The target, a CoA-binding domain-containing protein from Bacteroidota: MKKTTLVIGASLNESRYSNKAIRLLVENEINTLAIGIKEGEVSDVHICVEKELFENIDTVTLYINPIIQKGYYDYILSLKPVRVIFNPGTENNEFIEILKSNNILVEEACTLVLLSTNQYN

The starting binder, a nanobody: EVQLVESGGGLVQPGGSLTLSCAASGFTGLLLLMAWYRQAPGKKRELVAGITYNGRIYYMDSVKGRFTISRDNAKNSVYLQMNSLRAEDTAVYYCATMLFDGGVLTDVWGQGTLVTVSS

A model of the two together, with the target as the first chain:
Amino acid sequence: MKKTTLVIGASLNESRYSNKAIRLLVENEINTLAIGIKEGEVSDVHICVEKELFENIDTVTLYINPIIQKGYYDYILSLKPVRVIFNPGTENNEFIEILKSNNILVEEACTLVLLSTNQYN
Amino acid sequence: EVQLVESGGGLVQPGGSLTLSCAASGFTGLLLLMAWYRQAPGKKRELVAGITYNGRIYYMDSVKGRFTISRDNAKNSVYLQMNSLRAEDTAVYYCATMLFDGGVLTDVWGQGTLVTVSS
């Protein structure tokens, strides 16, 4: 079964962490979807600017700060992901508790490090 | 400007041990990953071991049980204890880090230190 990762906070800027994450996800043959503030493409992954109703999301990886996250709580819960990854600088105890109470796995980790060390799975 | 200073390479007999050290200086921000890579002649550079800022550790399969990575955050240093060395461990070993500062991720590499395992 091919597992899908949704990147929230995607950027077209190649120096940005989320941009590097999309490129490495695709290089690792992981099905990748993306939401950001500016529409475009990174490694043939389209960056959507709206909260699209995606299906079969295994992992949501966050590149948005806790303030912006407040507007995503209901959306992310509606996706029913298996796992949400909080990248450095995105940790949010309120949302972590919400996710845990909804039986969603929480991982505080750097997505690039997980991919680079074969720990993403 | 950020610097990684490596030490500890050398010539050792099969079955011997070496400890590699790497110290980071001249930076602000967070060292997300401190890692050792190696490159043998004619081979691609490969990740040997890594340790993250929150203590997660990775080893390549061929070194598990023989190599131990550790990190001293007070000294911004990473160490690789290499035991039961084999000829196939011969390579230039590079210290590397993923530096996170101001929302930007930068890869930083040391100059490399040669490890030769030979009878």

Residues are numbered sequentially along each chain, not by an antibody scheme. The site centred on a target helix bearing Leu112, Val113 and Thr117. Nearby loops presented Pro88, Cys110 and Gln119, a strand supplied Glu107 and Glu108, and the stretch from Ser15 to Lys20 formed a basic flank. The binder faced the helix with largely hydrophobic side chains, reached the strand with CDR2 and laid CDR3 against the flank. All structures and outcomes here were computed, not measured.

The first round put arginine in place of the binder's Tyr58, which was predicted to disfavor complex formation relative to the start. This CDR2 tyrosine had rested against target Thr117 and Gln119. With arginine the binder could not be placed reliably, perhaps because a long, charged side chain suited that surface poorly. The start remained the current lead.

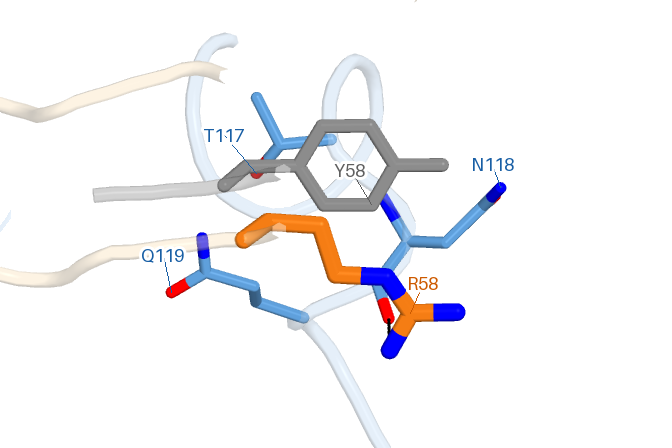
Arginine (new side chain, orange) is shown in place of Tyr58 (old, gray), with target Thr117, Asn118 and Gln119 in blue. Dashes in these pictures mark polar contacts in a single prediction; the description keeps to bonds found in a majority of the models.

For leucine in place of Phe100, in CDR3, predicted binding went up. Phenylalanine had touched target Tyr17, whereas leucine reached Pro88 as well, suggesting a better fit between the two rings. The binder's backbone gained hydrogen bonds to target Ser15 and Arg16 and lost one to Lys20, while binder Arg56 traded its hydrogen bond to Gln119 for packing. Leu100 was carried forward.

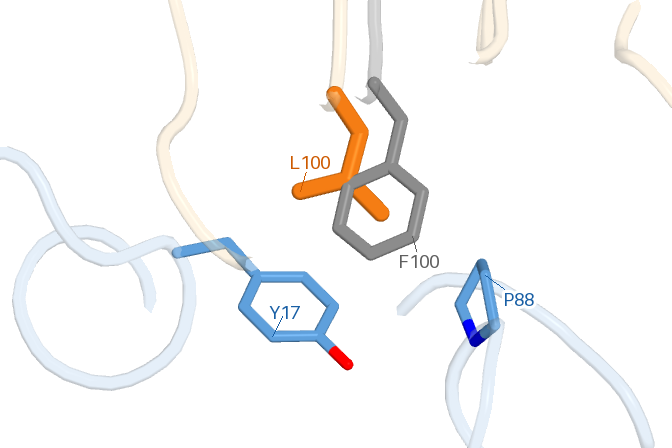
Leucine replaces Phe100 beside target Tyr17 and Pro88.

Threonine in place of Leu33 was evaluated with leucine in place of Val104, and the pair badly hurt modelled binding. Leu33, in CDR1, had covered target Val113 and Thr117, and Val104, in CDR3, had met Ser15. No dependable complex emerged. Losing hydrophobic cover over the helix was a plausible cause, but the changes were not separated, and both were dropped.

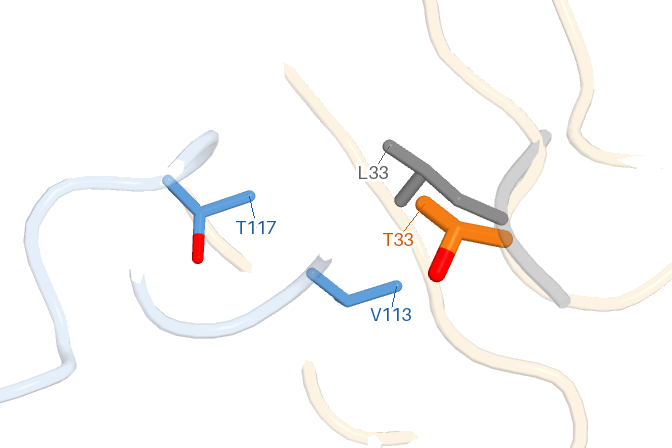
Threonine replaces Leu33 near target Val113 and Thr117, with the variant laid onto the earlier pose.

Carrying glutamate in place of Leu100, the binder was expected to attach far less firmly than the current lead. Its position on the target became uncertain. A carboxylate between target Tyr17 and Pro88 would probably have to shed water without finding a compensating charge, a cost that leucine did not pay.

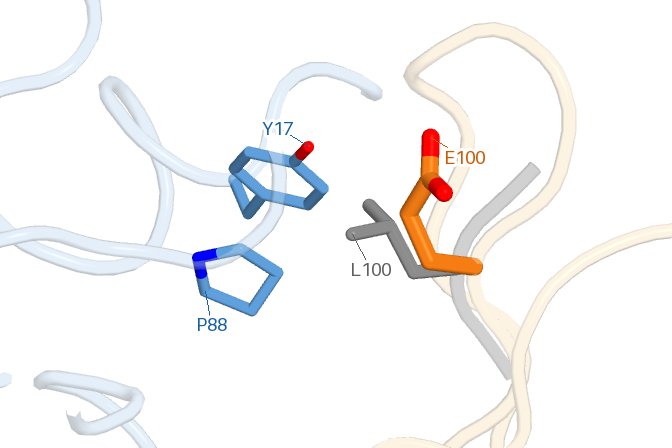
Glutamate replaces Leu100 near target Tyr17 and Pro88.

With histidine in place of Tyr58, computed affinity decreased. Both rings lay against target Thr117, so the contacts did not explain the difference. Tyrosine stayed.

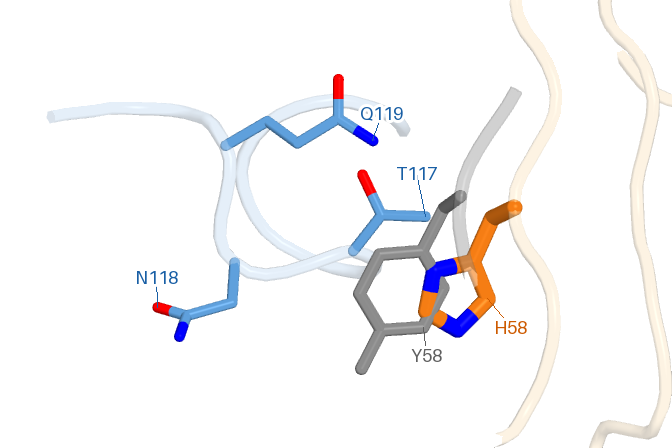
Histidine replaces Tyr58 beside target Thr117, Asn118 and Gln119.

Relative to the current lead, serine in place of Val104 seemed to leave predicted complex formation unaffected. Serine kept the contact with target Ser15 and added a hydrogen bond to it. Such a bond may gain little when it merely replaces bonds to water. Valine was retained.

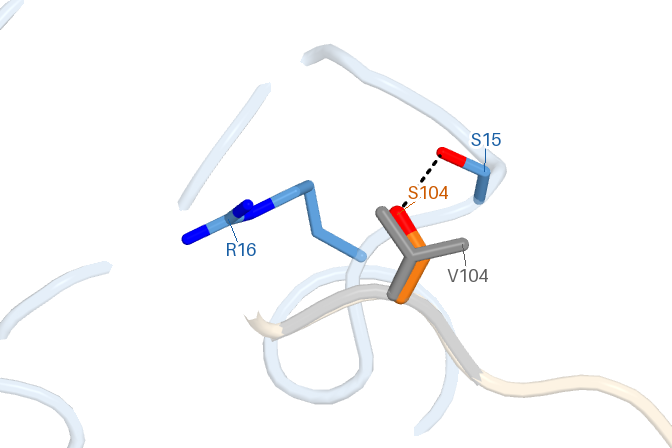
Serine replaces Val104 next to target Ser15 and Arg16.

For threonine in place of Met98 together with glutamate in place of Gly103, predicted binding was sharply down. In the current lead's CDR3, Met98 had grazed target Leu112, Val113 and Ser116, while Gly103 had bonded backbone to backbone with Tyr17. The variant gave no trustworthy structure, so neither change could be singled out, and neither was kept.

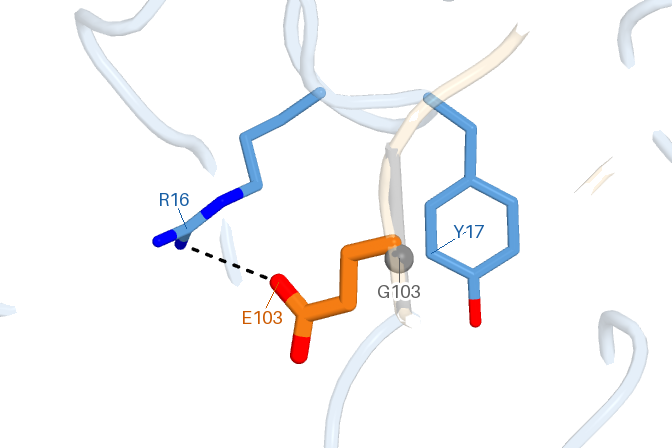
Glutamate replaces Gly103 near target Arg16 and Tyr17.

The next round evaluated aspartate in place of Gly103, which helped modelled binding. The backbone hydrogen bond with target Tyr17 survived, and the new side chain leaned on Arg16 and Tyr17 and formed a salt bridge with Arg16. These additions apparently outweighed the loss of the bond from binder Gly102 to that arginine. This variant became the current lead.

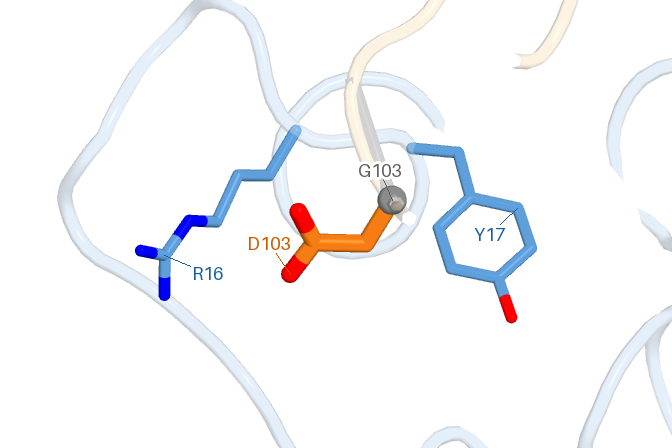
Aspartate replaces Gly103 beside target Arg16 and Tyr17.

Carrying lysine in place of Arg56 and glycine in place of Leu105, the binder was predicted to hold much less firmly. In CDR2, lysine preserved the salt bridge with target Glu107 but not arginine's packing against Leu114 and Gln119. In CDR3, glycine made backbone hydrogen bonds to target Ser15 and Lys20 but had no side chain to lay against Tyr17 and Lys20, and its neighbours Asp103 and Val104 lost packing too. Polar links alone seemed insufficient, and the pair was discarded.

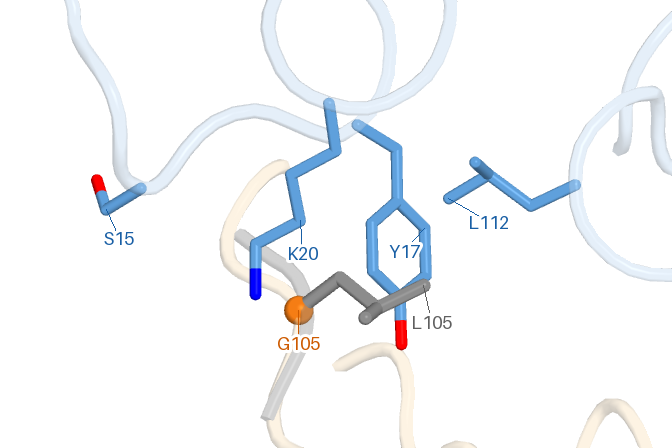
Glycine replaces Leu105 among target Ser15, Tyr17, Lys20 and Leu112.

With tryptophan in place of Leu32 and asparagine in place of Leu100, computed affinity fell steeply. The binder shifted on the target. In CDR1, tryptophan kept leucine's contacts with target Pro88 and Cys110, reached Ala109 and hydrogen-bonded to Glu91. Asparagine, however, left Tyr17 and Pro88 and only skimmed Gly89, while binder Leu33 and Tyr53 lost their packing. The new contacts apparently could not repay the disturbed hydrophobic core, and the current lead stood.

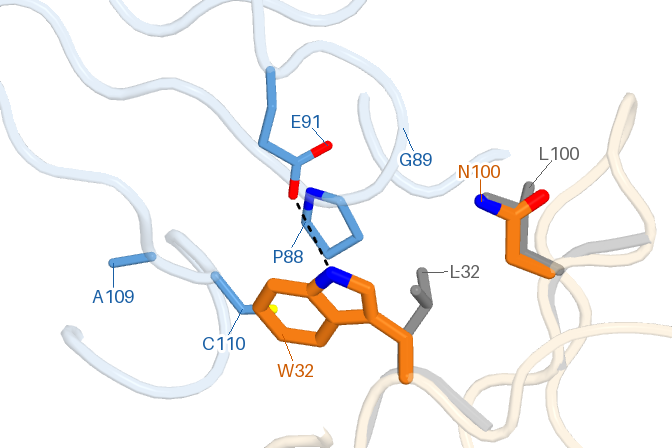
Tryptophan replaces Leu32 and asparagine replaces Leu100 near target Pro88, Gly89, Glu91, Ala109 and Cys110, with the old binder laid onto the new pose.

Valine in place of Leu105 was predicted to favor complex formation. It kept the backbone bond with target Ser15 and the packing against Tyr17 and Lys20, and added contact with Leu112 and a backbone hydrogen bond to Lys20. The shorter, branched side chain may have let CDR3 settle more snugly, although binder Leu32 lost touch with target Cys110. Val105 joined the current lead.

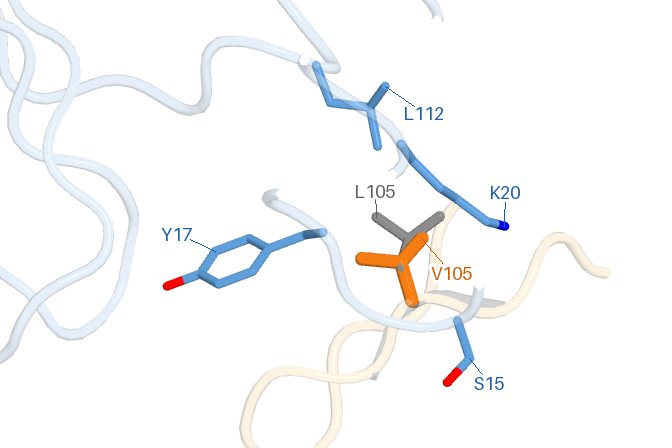
Valine replaces Leu105 among target Ser15, Tyr17, Lys20 and Leu112.

For tryptophan in place of Arg56 with asparagine in place of Asp103, modelled binding was far down. Tryptophan only brushed target Glu107, Leu114 and Gln119, and asparagine kept aspartate's packing and backbone bond without its charge. The salt bridges to target Glu107 and Arg16 thus vanished together, leaving the cost of each unknown. Neither change was adopted.

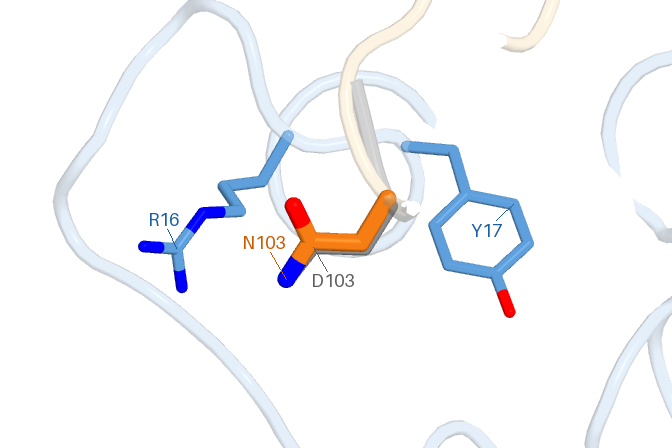
Asparagine replaces Asp103 beside target Arg16 and Tyr17.

Tryptophan in place of Leu33 was evaluated next, and it hurt predicted binding. It covered target Val113 and Thr117 as leucine had, but the binder's framework Leu47 came off Thr117 and its Leu100 came off Pro88. The bulky ring may have propped those residues away from the target, so leucine stayed.

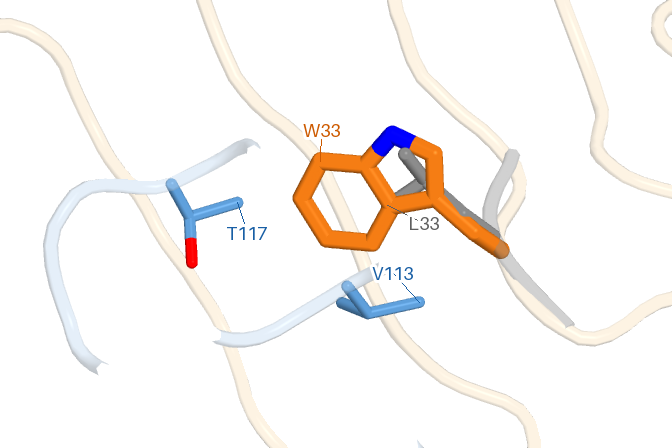
Tryptophan replaces Leu33 against target Val113 and Thr117.

Carrying valine in place of both Leu32 and Leu100, the binder was expected to attach far less firmly. Both leucines had pressed on target Pro88, but Val32 scarcely reached it and Val100 met only Tyr17. Binder Asn54 also lost its hydrogen bond to the backbone of target Glu108. Since both positions stayed hydrophobic, reach seemed to matter as well. The leucines were kept.

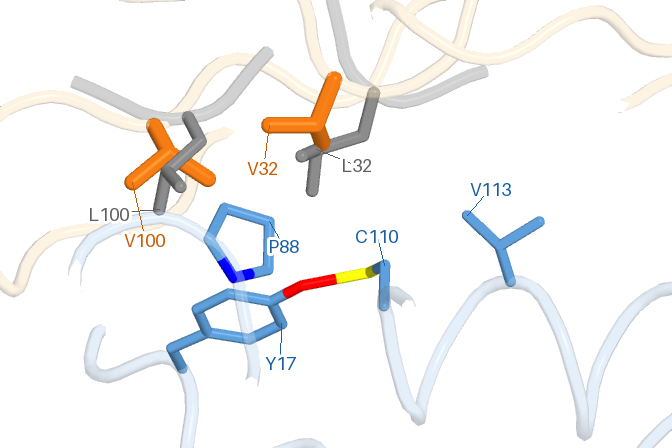
Valines replace Leu32 and Leu100 near target Tyr17, Pro88, Cys110 and Val113.

With glutamine in place of Tyr53, computed affinity decreased against the current lead. This CDR2 tyrosine had rested on target Pro88, whereas glutamine found no lasting partner. Aromatic rings often pack well against proline, and a flexible amide was probably a poor substitute.

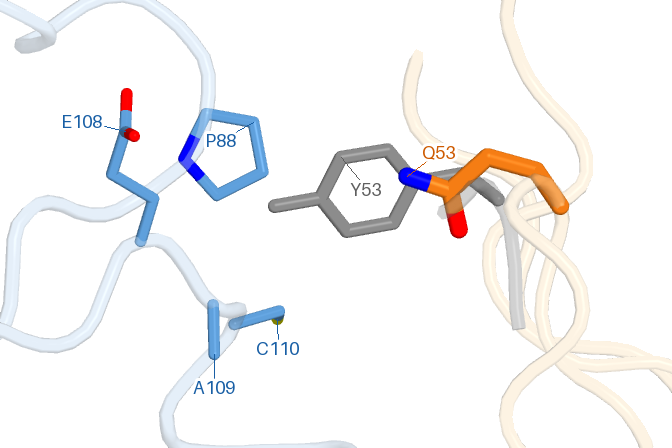
Glutamine replaces Tyr53 near target Pro88, Glu108, Ala109 and Cys110.

Phenylalanine in place of Tyr53, with asparagine in place of the binder's Asp107, was predicted to disfavor complex formation. Phenylalanine still met target Pro88, and neither residue at CDR3 position 107 made steady contact, though binder Val105 lost its hydrogen bond to Lys20. Removing a negative charge near that lysine may have mattered, as may the missing hydroxyl, but the contacts did not settle it. Both changes were dropped.

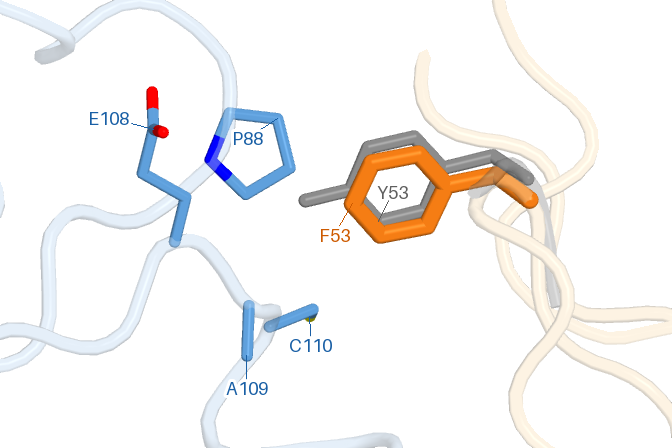
Phenylalanine replaces Tyr53 near target Pro88, Glu108, Ala109 and Cys110.

For tyrosine in place of Leu100, modelled binding was down. Tyrosine touched target Tyr17 and Pro88 and even hydrogen-bonded to Tyr17, but binder Asp103 lost packing against Tyr17, as did Val105 against Lys20. As with the original phenylalanine, an aromatic ring seemed to fit less well than leucine, which remained.

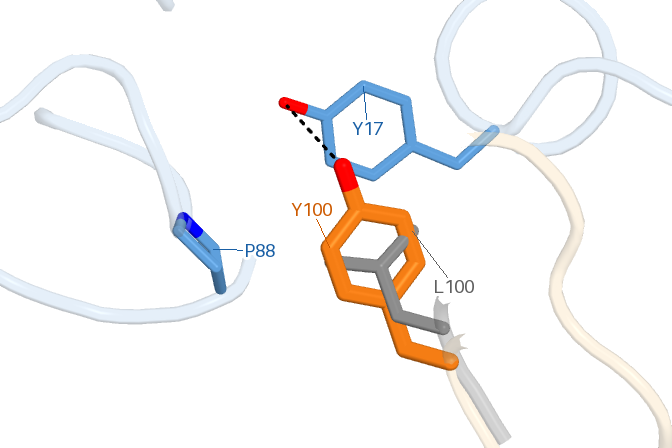
Tyrosine replaces Leu100 beside target Tyr17 and Pro88.

Alanine in place of Thr52 was evaluated with tryptophan in place of Asp103, and together they helped predicted binding. In CDR2, alanine retained only a trace of threonine's contact with target Val113. Tryptophan gave up the salt bridge but still lay against target Arg16 and Tyr17 and kept the backbone bond. Binder Tyr53 gained contact with Ala109, Met98 with Val113, and the Ile57 backbone bonded to Gln119. A broad ring may have suited the arginine, or a smaller residue may have let CDR2 approach more closely. Neither was tested alone, and both were carried forward.

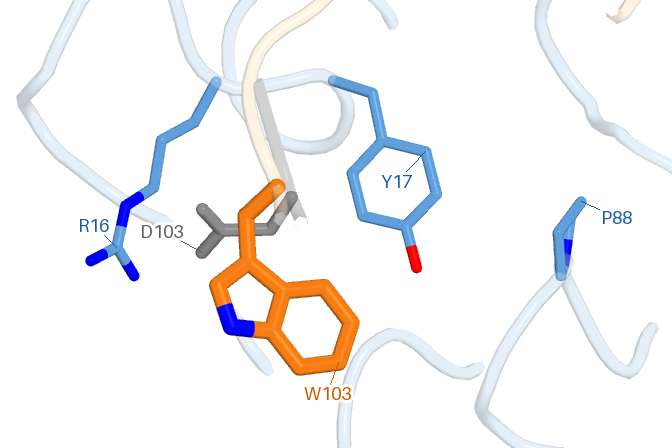
Tryptophan replaces Asp103 near target Arg16, Tyr17 and Pro88.

Carrying serine in place of Tyr58, the binder was expected to attach about as firmly as the current lead. Serine still touched target Thr117 and added a hydrogen bond to its backbone, which perhaps offset the loss of the ring. With no clear gain, tyrosine stayed.

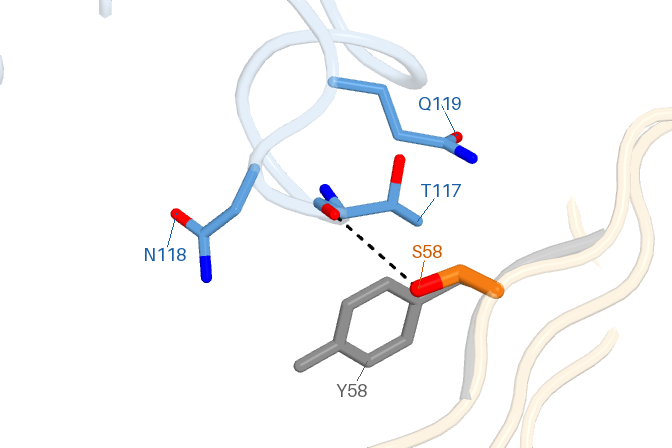
Serine replaces Tyr58 beside target Thr117, Asn118 and Gln119.

The best design overall carried Ala52, Leu100, Trp103 and Val105, and was predicted to bind far better than the start, with a confidently modelled interface: EVQLVESGGGLVQPGGSLTLSCAASGFTGLLLLMAWYRQAPGKKRELVAGIAYNGRIYYMDSVKGRFTISRDNAKNSVYLQMNSLRAEDTAVYYCATMLLDGWVVTDVWGQGTLVTVSS

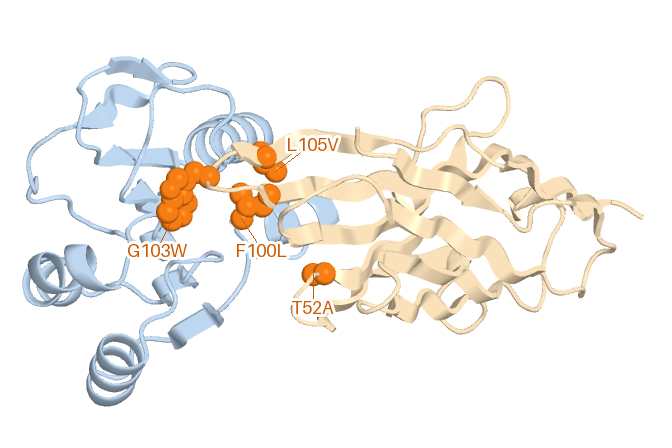
The whole final complex is shown with the target in pale blue, the binder in pale orange and the side chains that differ from the start as orange spheres.

Taken together, the predictions favored a hydrophobic core of well-matched size. Leucine at binder position 100 spanned target Tyr17 and Pro88, with Leu32 and Tyr53 also on the proline and Leu33 over Val113 and Thr117. Along the basic flank, they favored a compact valine at 105 and a side chain at 103 able to lie against Arg16 and Tyr17, either aspartate or, alongside Ala52, tryptophan. Both positions also bonded to the target's backbone. The best design had salt bridges from binder Arg56 to target Glu107 and from binder Asp107 to target Lys20, and serine was tolerated at 58 and 104.

The predictions argued against glutamate or aromatic rings at 100, tryptophan at 33, glutamine at 53, and arginine or histidine at 58. They also disfavored paired changes that shortened the core leucines or replaced Arg56 or Met98, and an added hydrogen bond generally did not make up for lost packing.